The starting design is a 125-residue nanobody that sits against the β-strands of its target, a blue (type 1) copper domain-containing protein from Acidimicrobiales. Every structure and outcome here is a prediction, and nothing has been measured.

Target sequence: MALASILALGAVGCSDDDGAVDLSKCKSVAPVDGVTELTITGKNMAFDEECFQIEPGAVEITFVNDDSGVTHNLHVTGPGEVNEATPLERGVVTHVLEVDLVEPGTYKYICDPHPKTMKGNLVVGEVPA

Starting nanobody: EVQLVESGGGLVEAGGSLRLSCVASGLTSPLRPMAWFRQVPGQEREFVSHISRGGINTYYADSVKGRFTISRDNAKNAMYLQMNELKPDDTAVYYCAAMSRFSGNIYKPSGYAFWGQGTQVTVSS

The two are predicted to dock like this:
């Protein structure tokens, strides 16, 4: 089936975008009362953290746009059809995003207007190198 | 169904202290980010403080920073606001609020889905 070859190319596209995740650079965060709480700050066109290593489950992300007058958001995508974002809004503003990251694997987060300089990974569970 | 009930309001002299409590009832699962707002008649509800679901992250309005402390006890489904060095300008009805699972601006009433009925705080000069 010629269509099967095309489907395999779709899977390769995800690998091209992620690059190798160096887990030694990731901040580990343990859940408290079954919820993992993260804070991610956007300032000077950058996220303050670019990798977290966490357990599967409920995750609450506090996104701080600390760039006065600059539009940022936090957009999380990954396994399990996760596709959740905070609204686009000019700083200074703080939003909360609740996501269920139950499927192990690497989830990505970006700022939609600034995806090249504002990006990171949420590494959920144990991901073999 | 989530229901929020505030308590601990009252009359206090300037410089005094009060501790507000908010107890959630009807809750069958999970804890939510919560906040205190306050309102003077004829004005919009004003942000006072926010606490994350697990209690790790706290945020305050500039006008109360250093004087008020938000906390929560998730085993009791309770949130608290310790108010020290109270000023006449702190006089208001104080509301407990909780978020839904949707993304919300922590500083705005529109970010919160559940509200208590309020407790009056009156600070005399």
């Amino acid at each position: 089936m010629a269509l099967a070859s095309i489907l395999a190319l779709g899977a390769v596209g995800c690998s091209d975008d992620d690059g190798a995740v160096d887990l030694s650079k990731c901040k580990s965060v343990a859940p408290v009362d079954g919820v993992t709480e993260l804070t991610i700050t956007g300032k000077n066109m950058a996220f303050d953290e670019e990798c977290f290593q966490i357990e599967p489950g409920a995750v609450e992300i506090t996104f701080v746009n600390d760039d006065s007058g600059v539009t940022h958001n936090l957009h999380v995508t990954g396994p399990g059809e996760v596709n959740e974002a905070t609204p686009l809004e000019r700083g200074v503003v703080t939003h909360v995003l609740e996501v269920d990251l139950v499927e192990p694997g690497t989830y990505k987060y970006i700022c939609d207007p600034h995806p090249k300089t504002m990006k990171g990974n949420l590494v959920v569970g144990e991901v073999p190198a | 169904e989530v229901q929020l009930v505030e308590s601990g309001g009252g009359l206090v002299e300037a410089g005094g202290s009060l501790r507000l409590s908010c107890v959630a009832s009807g809750l069958t699962s999970p804890l939510r980010p919560m906040a205190w707002f306050r309102q003077v008649p004829g004005q919009e509800r004003e942000f006072v403080s926010h606490i994350s679901r697990g209690g790790i992250n706290t945020y305050y309005a500039d006008s109360v920073k250093g004087r008020f402390t938000i906390s929560r006890d998730n085993a009791k489904n309770a949130m608290y606001l310790q108010m020290n060095e109270l000023k006449p300008d702190d006089t208001a009805v104080y509301y407990c609020a909780a978020m839904s699972r949707f993304s919300g601006n922590i500083y705005k009433p529109s970010g919160y889905a559940f509200w208590g009925q309020g407790t009056q705080v009156t600070v005399s000069s």

Residues are numbered sequentially along each chain. In the binder's CDR2 loop, Ser52 and the Gly54 backbone hydrogen-bond to target Glu37, while Arg53 forms a salt bridge with target Glu98. In CDR3, Gly104 and Ile106 pair backbone to backbone with target Val96 and Thr94. Each variant is built from the best design so far, the incumbent, and compared with it.

## Variant 1: positions 104 and 107

Problem: What's the call on Gly104 to Tyr with Tyr107 to Arg: keep, cut or indifferent?

Solution: Cut; predicted binding worsens. In the incumbent, Gly104 bonds to the backbone of target Val96, and Tyr107 rests on target Thr94. The variant has no reliable modelled pose, so neither substitution can be singled out.

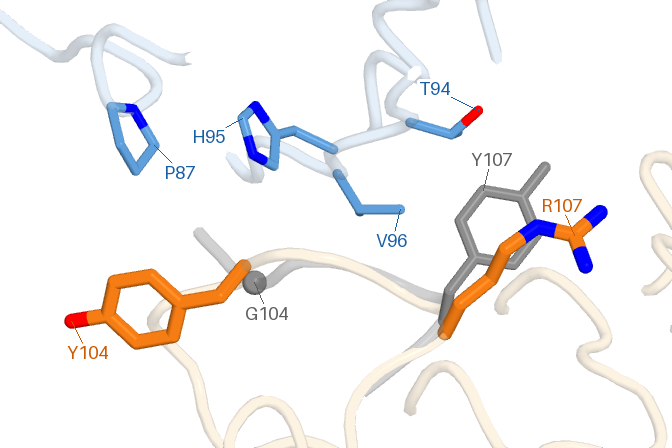
Gly104 to Tyr and Tyr107 to Arg, with old side chains gray, new ones orange, and target Pro87, Thr94, His95 and Val96 blue. These views use one predicted model apiece and draw its polar contacts as dashes; the text follows the consensus of the predictions, so the two can differ.

## Variant 2: positions 100 and 103

Problem: Is Ser100 to Arg with Ser103 to Met likely to strengthen binding?

Solution: No, it is predicted to weaken it. Ser100 only grazes target Glu98, but Ser103 nestles against target Thr86 and Leu97 and hydrogen-bonds to the Val96 backbone. Losing that hydroxyl may matter, though the variant's placement is too uncertain to tell.

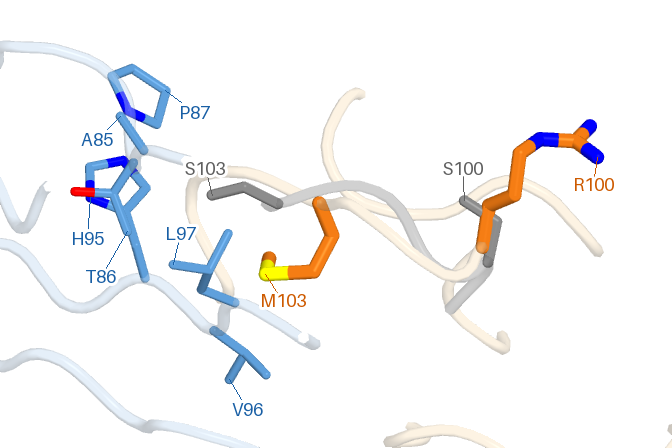
Ser103 to Met and Ser100 to Arg, with target Thr86, Val96 and Leu97.

## Variant 3: positions 53, 54 and 106

Problem: Would Arg53 to Tyr, Gly54 to Arg and Ile106 to Gln make the binder better?

Solution: Probably not; predicted binding is far worse. The substitutions remove the charge that pairs with target Glu98, add bulk beside target Glu37, and replace a hydrophobic side chain lying on target Thr94 and Val96 with a polar one. No convincing pose emerges, and any of the three could be responsible.

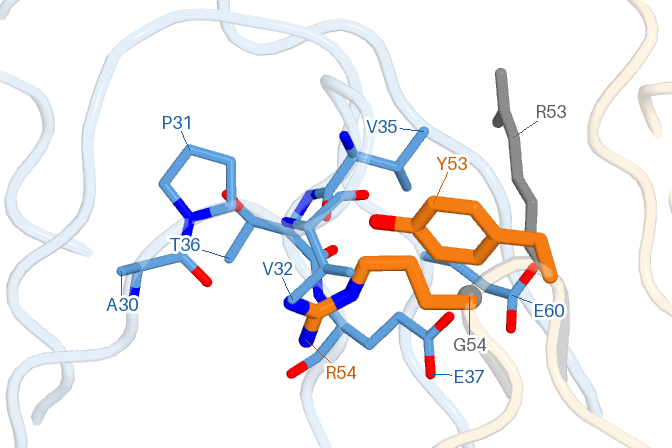
Arg53 to Tyr and Gly54 to Arg, laid onto the earlier pose near target Val35, Glu37 and Glu60.

## Variant 4: positions 57 and 105

Problem: Should the variant with Asn57 to Thr and Asn105 to Glu bind worse than the incumbent?

Solution: No, it is expected to bind about the same. Position 57 trades a hydrogen bond to target Thr39 for bonds to target Glu37. Glu105 keeps the packing on target Val93 and adds contact with His95, but brings its negative charge near target Glu89. These effects may cancel, and the starting design stays.

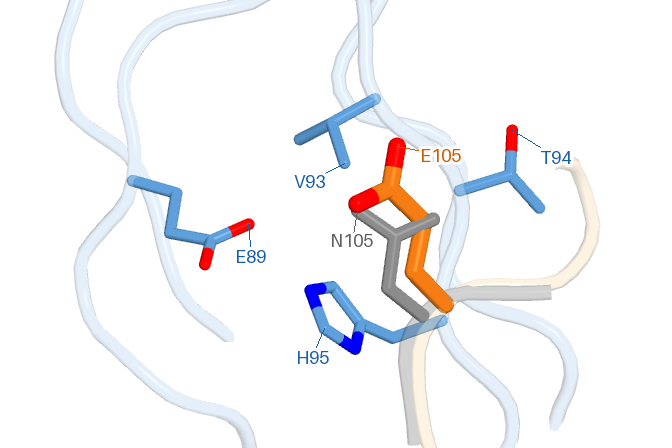
Asn105 to Glu, with target Glu89, Val93 and His95.

## Variant 5: position 104

Problem: Could Gly104 to Tyr alone weaken the interaction?

Solution: Yes, it is predicted to weaken it greatly. Glycine's backbone pairs with target Val96, whereas the tyrosine variant cannot be placed with confidence. Perhaps the loop, with its present neighboring residues, adapts poorly to losing glycine's flexibility.

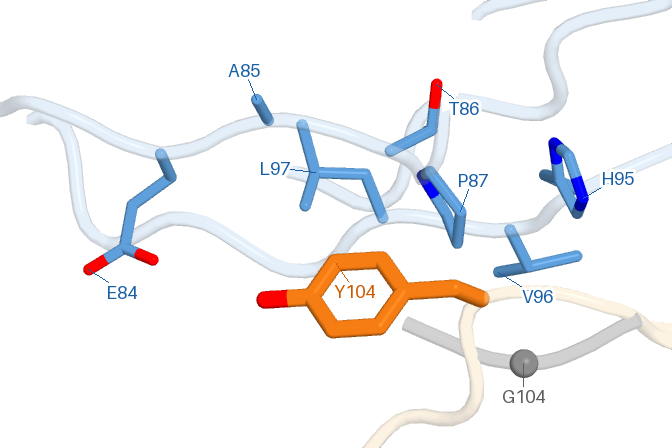
Gly104 to Tyr, with target Thr86, Pro87, His95 and Val96.

## Variant 6: positions 33 and 54

Problem: Would Pro33 to Leu with Gly54 to Asp be a gain or a loss for binding?

Solution: A large predicted loss. Pro33, in CDR1, lies against target Glu60 and Glu98, and Gly54 bonds to target Glu37. An aspartate could be repelled by that glutamate, but with paired substitutions and no dependable pose, the cause stays open.

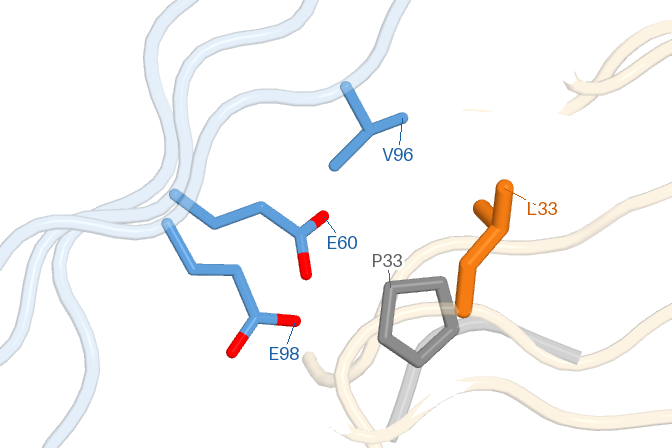
Pro33 to Leu, laid onto the earlier pose near target Glu60, Val96 and Glu98.

## Variant 7: positions 56 and 101

Problem: Keep, cut or indifferent: Ile56 to Asn with Arg101 to His?

Solution: Cut; computed binding worsens. Ile56 leans on target Glu37, and Arg101 forms a salt bridge with target Asp100. Asparagine offers less nonpolar surface and histidine is mostly uncharged, so either contact could suffer, though the new arrangement is unresolved.

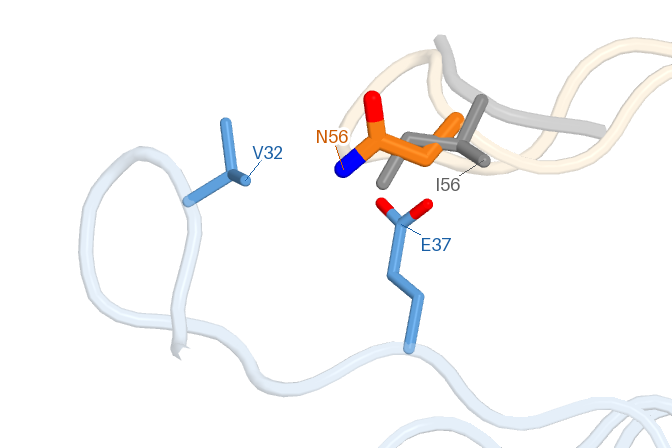
Ile56 to Asn, with target Val32 and Glu37.

## Variant 8: positions 57 and 59

Problem: Is Asn57 to Leu with Tyr59 to Gln likely to strengthen binding?

Solution: No, weaker binding is expected. Leucine's side chain cannot reproduce the hydrogen bond to target Thr39, and glutamine lacks the ring of Tyr59, which rests on target Thr62. Without a trustworthy pose, both explanations remain plausible.

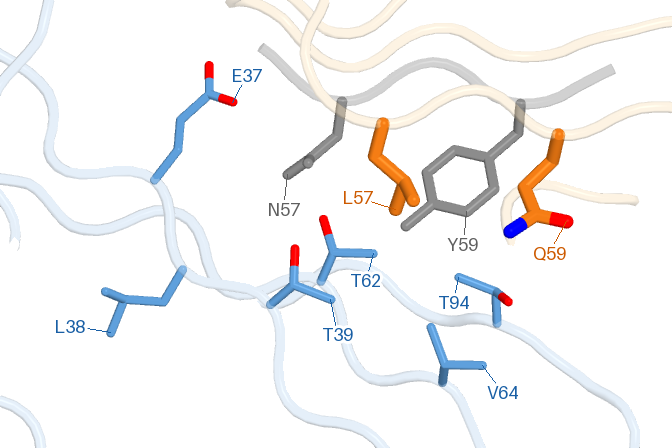
Asn57 to Leu and Tyr59 to Gln, with target Thr39, Thr62 and Thr94.

## Variant 9: positions 104, 105 and 107

Problem: Would Gly104 to Tyr, Asn105 to Glu and Tyr107 to Arg make the binder better?

Solution: Probably, yes; predicted binding improves, and this becomes the incumbent. Tyr104 retains the backbone bond to target Val96 and now packs against target Thr86, Pro87, His95 and Leu97. Meanwhile, position 105 gives up target Val93 and sits near Glu89, position 107 lets go of target Thr94, and binder Arg101 loses its salt bridge.

Only Glu105 separates this design from variant 1, yet it brings no net gain alongside Thr57 in variant 4. The substitutions seem to depend on one another, perhaps through loop shape. The contacts do not explain why.

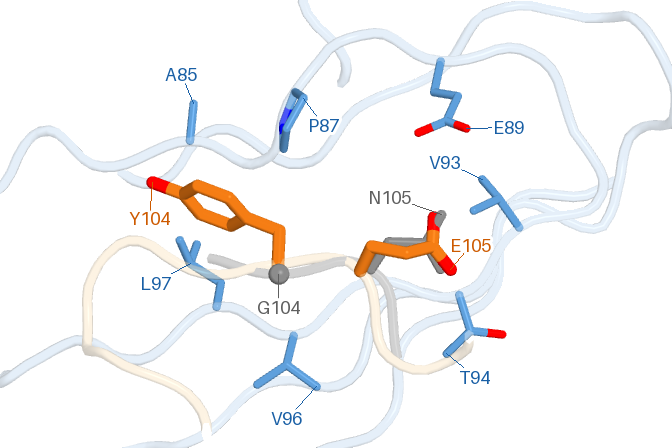
Gly104 to Tyr and Asn105 to Glu, with target Pro87, Glu89, Val96 and Leu97.

## Variant 10: position 52

Problem: Should the Ser52 to Arg variant bind worse than the incumbent?

Solution: Yes, far worse by prediction. The small serine hydrogen-bonds to target Glu37. Arginine might seem a natural partner for a glutamate, but no credible pose results, which suggests too little room for it.

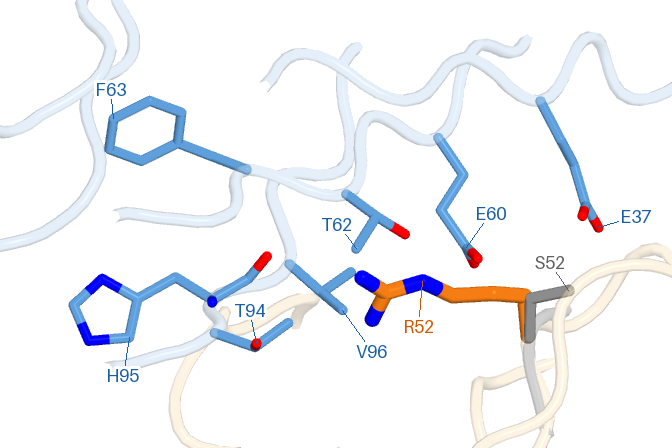
Ser52 to Arg, laid onto the earlier pose near target Glu37, Glu60 and Thr62.

## Variant 11: position 100

Problem: Could Ser100 to Gly weaken the interaction?

Solution: Unlikely; computed binding stays similar. Neither residue makes a lasting contact with the target, so there is probably little to lose. The incumbent keeps its serine.

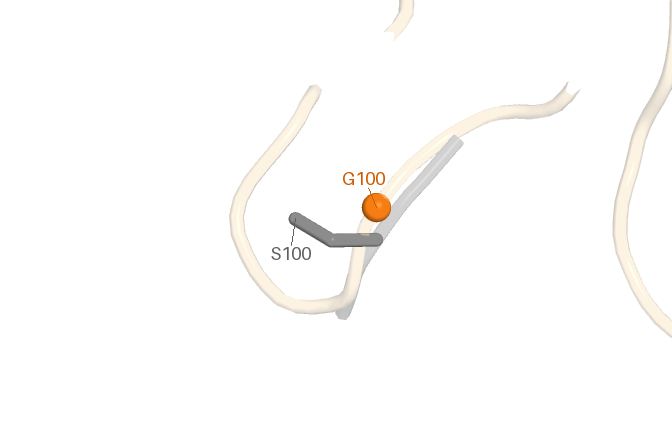
Ser100 to Gly, with no target residue close enough to draw.

## Variant 12: positions 57 and 100

Problem: Would Asn57 to Thr with Ser100 to Gly be a gain or a loss?

Solution: A predicted gain, and both substitutions carry forward. Asn57 hydrogen-bonds to target Thr39 and Thr62, whereas Thr57 only brushes these and target Glu37. Gly100 has no steady partner, but neighboring Met99 gains packing on target Val96.

Since Gly100 alone is neutral, Thr57 appears to make the difference, at least in its company. Threonine's own light contacts do not account for the gain.

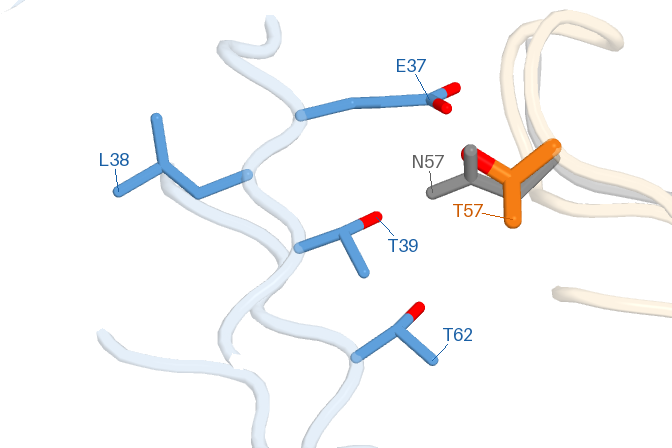
Asn57 to Thr, with target Glu37, Thr39 and Thr62.

## Variant 13: position 104

Problem: What's the call on Tyr104 to Ser: keep, cut or indifferent?

Solution: Cut; predicted binding worsens sharply. Serine loses both the packing on target Thr86, Pro87 and His95 and the backbone bond to Val96. Binder Tyr59 also comes away from target Thr94, suggesting that the ring at 104 helps seat the wider interface.

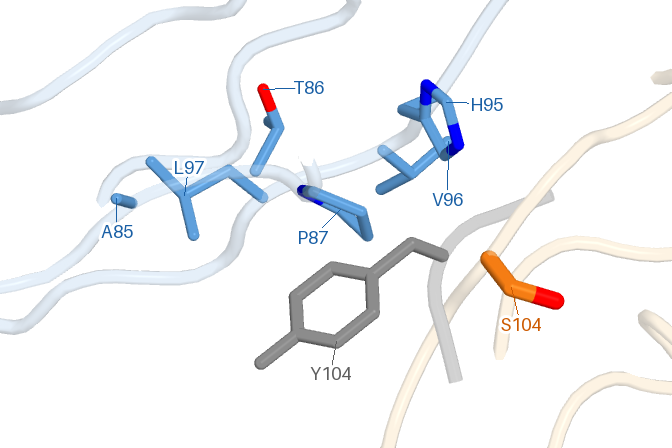
Tyr104 to Ser, with target Thr86, Pro87, His95 and Val96.

## Variant 14: position 104

Problem: Is Tyr104 to Leu likely to strengthen binding?

Solution: No, it is expected to weaken it greatly. Leucine preserves the backbone bond to target Val96 and touches target Pro87 and Leu97, but misses Thr86 and His95. Hydrophobicity alone seems insufficient, and a broad, flat ring probably covers this patch better.

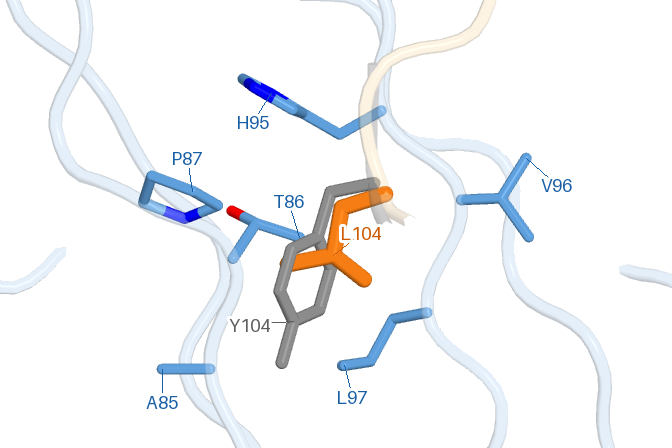
Tyr104 to Leu, with target Thr86, Pro87, His95 and Leu97.

## Variant 15: positions 54 and 55

Problem: Would Gly54 to Leu with Gly55 to Asn make the binder better?

Solution: Probably not; modelled binding is far worse. Leu54 keeps the backbone bond to target Glu37 and adds packing on target Val32, Val35 and Glu37, while position 55 still hardly engages. Binder Arg53 even gains a salt bridge with target Glu60.

These contacts do not explain the loss. Glycine allows backbone angles that other residues resist, so the turn may be strained.

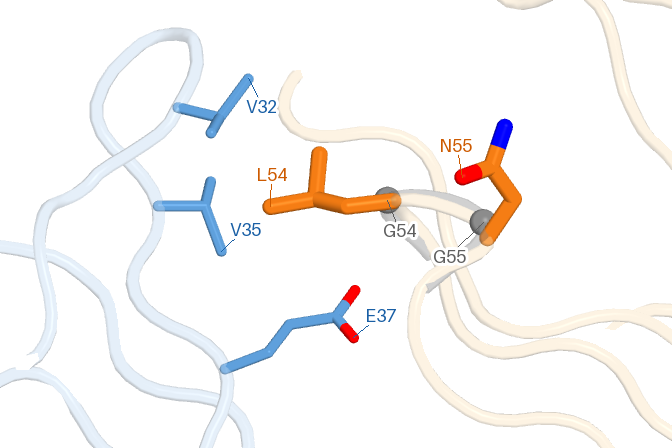
Gly54 to Leu and Gly55 to Asn, with target Val32, Val35 and Glu37.

## Variant 16: position 53

Problem: Should the Arg53 to Ile variant bind worse than the incumbent?

Solution: No, it is predicted to bind better, and it becomes the incumbent. Isoleucine gives up the salt bridge with target Glu98, but keeps the contact with target Val35 and the backbone bond to Glu60, against which it now also packs. Binder framework residue Asn74 gains a hydrogen bond to target Asp33. A compact, branched side chain may fit here more snugly than a long, flexible one.

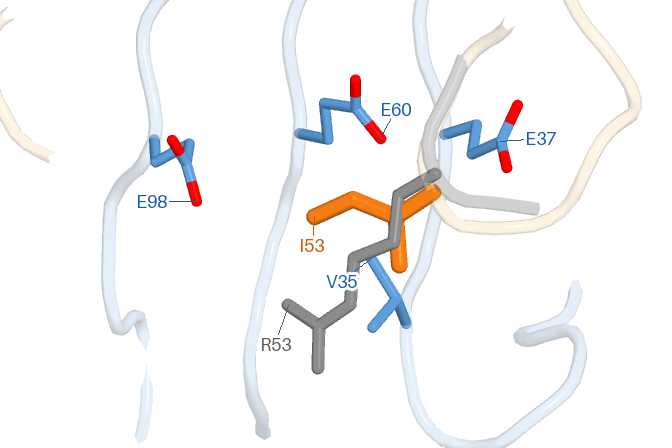
Arg53 to Ile, with target Val35, Glu60 and Glu98.

## What the predictions favor

Variant 16 is the best design overall, with far better predicted binding than the start and a moderately confident interface. It carries Arg53 to Ile, Asn57 to Thr, Ser100 to Gly, Gly104 to Tyr, Asn105 to Glu and Tyr107 to Arg.

Final nanobody: EVQLVESGGGLVEAGGSLRLSCVASGLTSPLRPMAWFRQVPGQEREFVSHISIGGITTYYADSVKGRFTISRDNAKNAMYLQMNELKPDDTAVYYCAAMGRFSYEIRKPSGYAFWGQGTQVTVSS

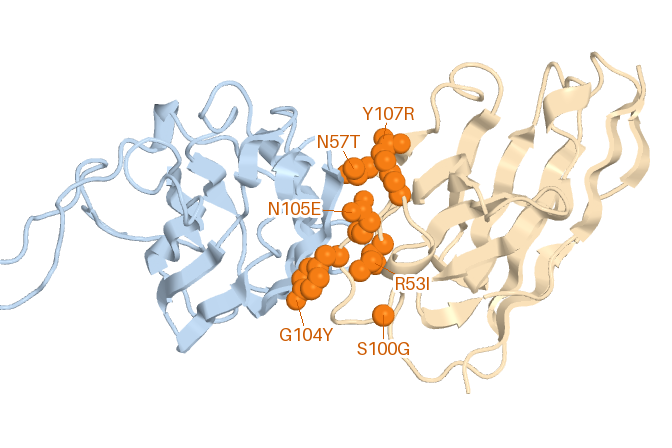
The whole final complex, with the target pale blue, the binder pale orange and side chains that differ from the start as orange spheres.

The predictions favor a binder anchored in two places. In CDR2, positions 52 and 54 to 57 surround target Glu37 with hydrogen bonds in the final model, mostly from the backbone. This region suits a small serine at 52, a branched hydrophobic residue at 53, glycines at 54 and 55, isoleucine at 56 and threonine at 57. Nearby, binder Tyr59 covers target Thr62 and Thr94, and binder Arg32 pairs with target Glu98.

In CDR3, the backbones of positions 104 and 106 pair with target Val96 and Thr94, supported by hydrophobic packing from binder Met99 and Ile106. Tyrosine is favored at 104 when accompanied by Glu105 and Arg107, though it fares badly when introduced alone.

The predictions argue against arginine at 52, bulkier replacements for the CDR2 glycines (tested only in combinations), and shrinking Tyr104 once its neighbors are in place. Although this face of the target is acidic, they favor a close fit and intact backbone hydrogen bonds over simply adding positive charge.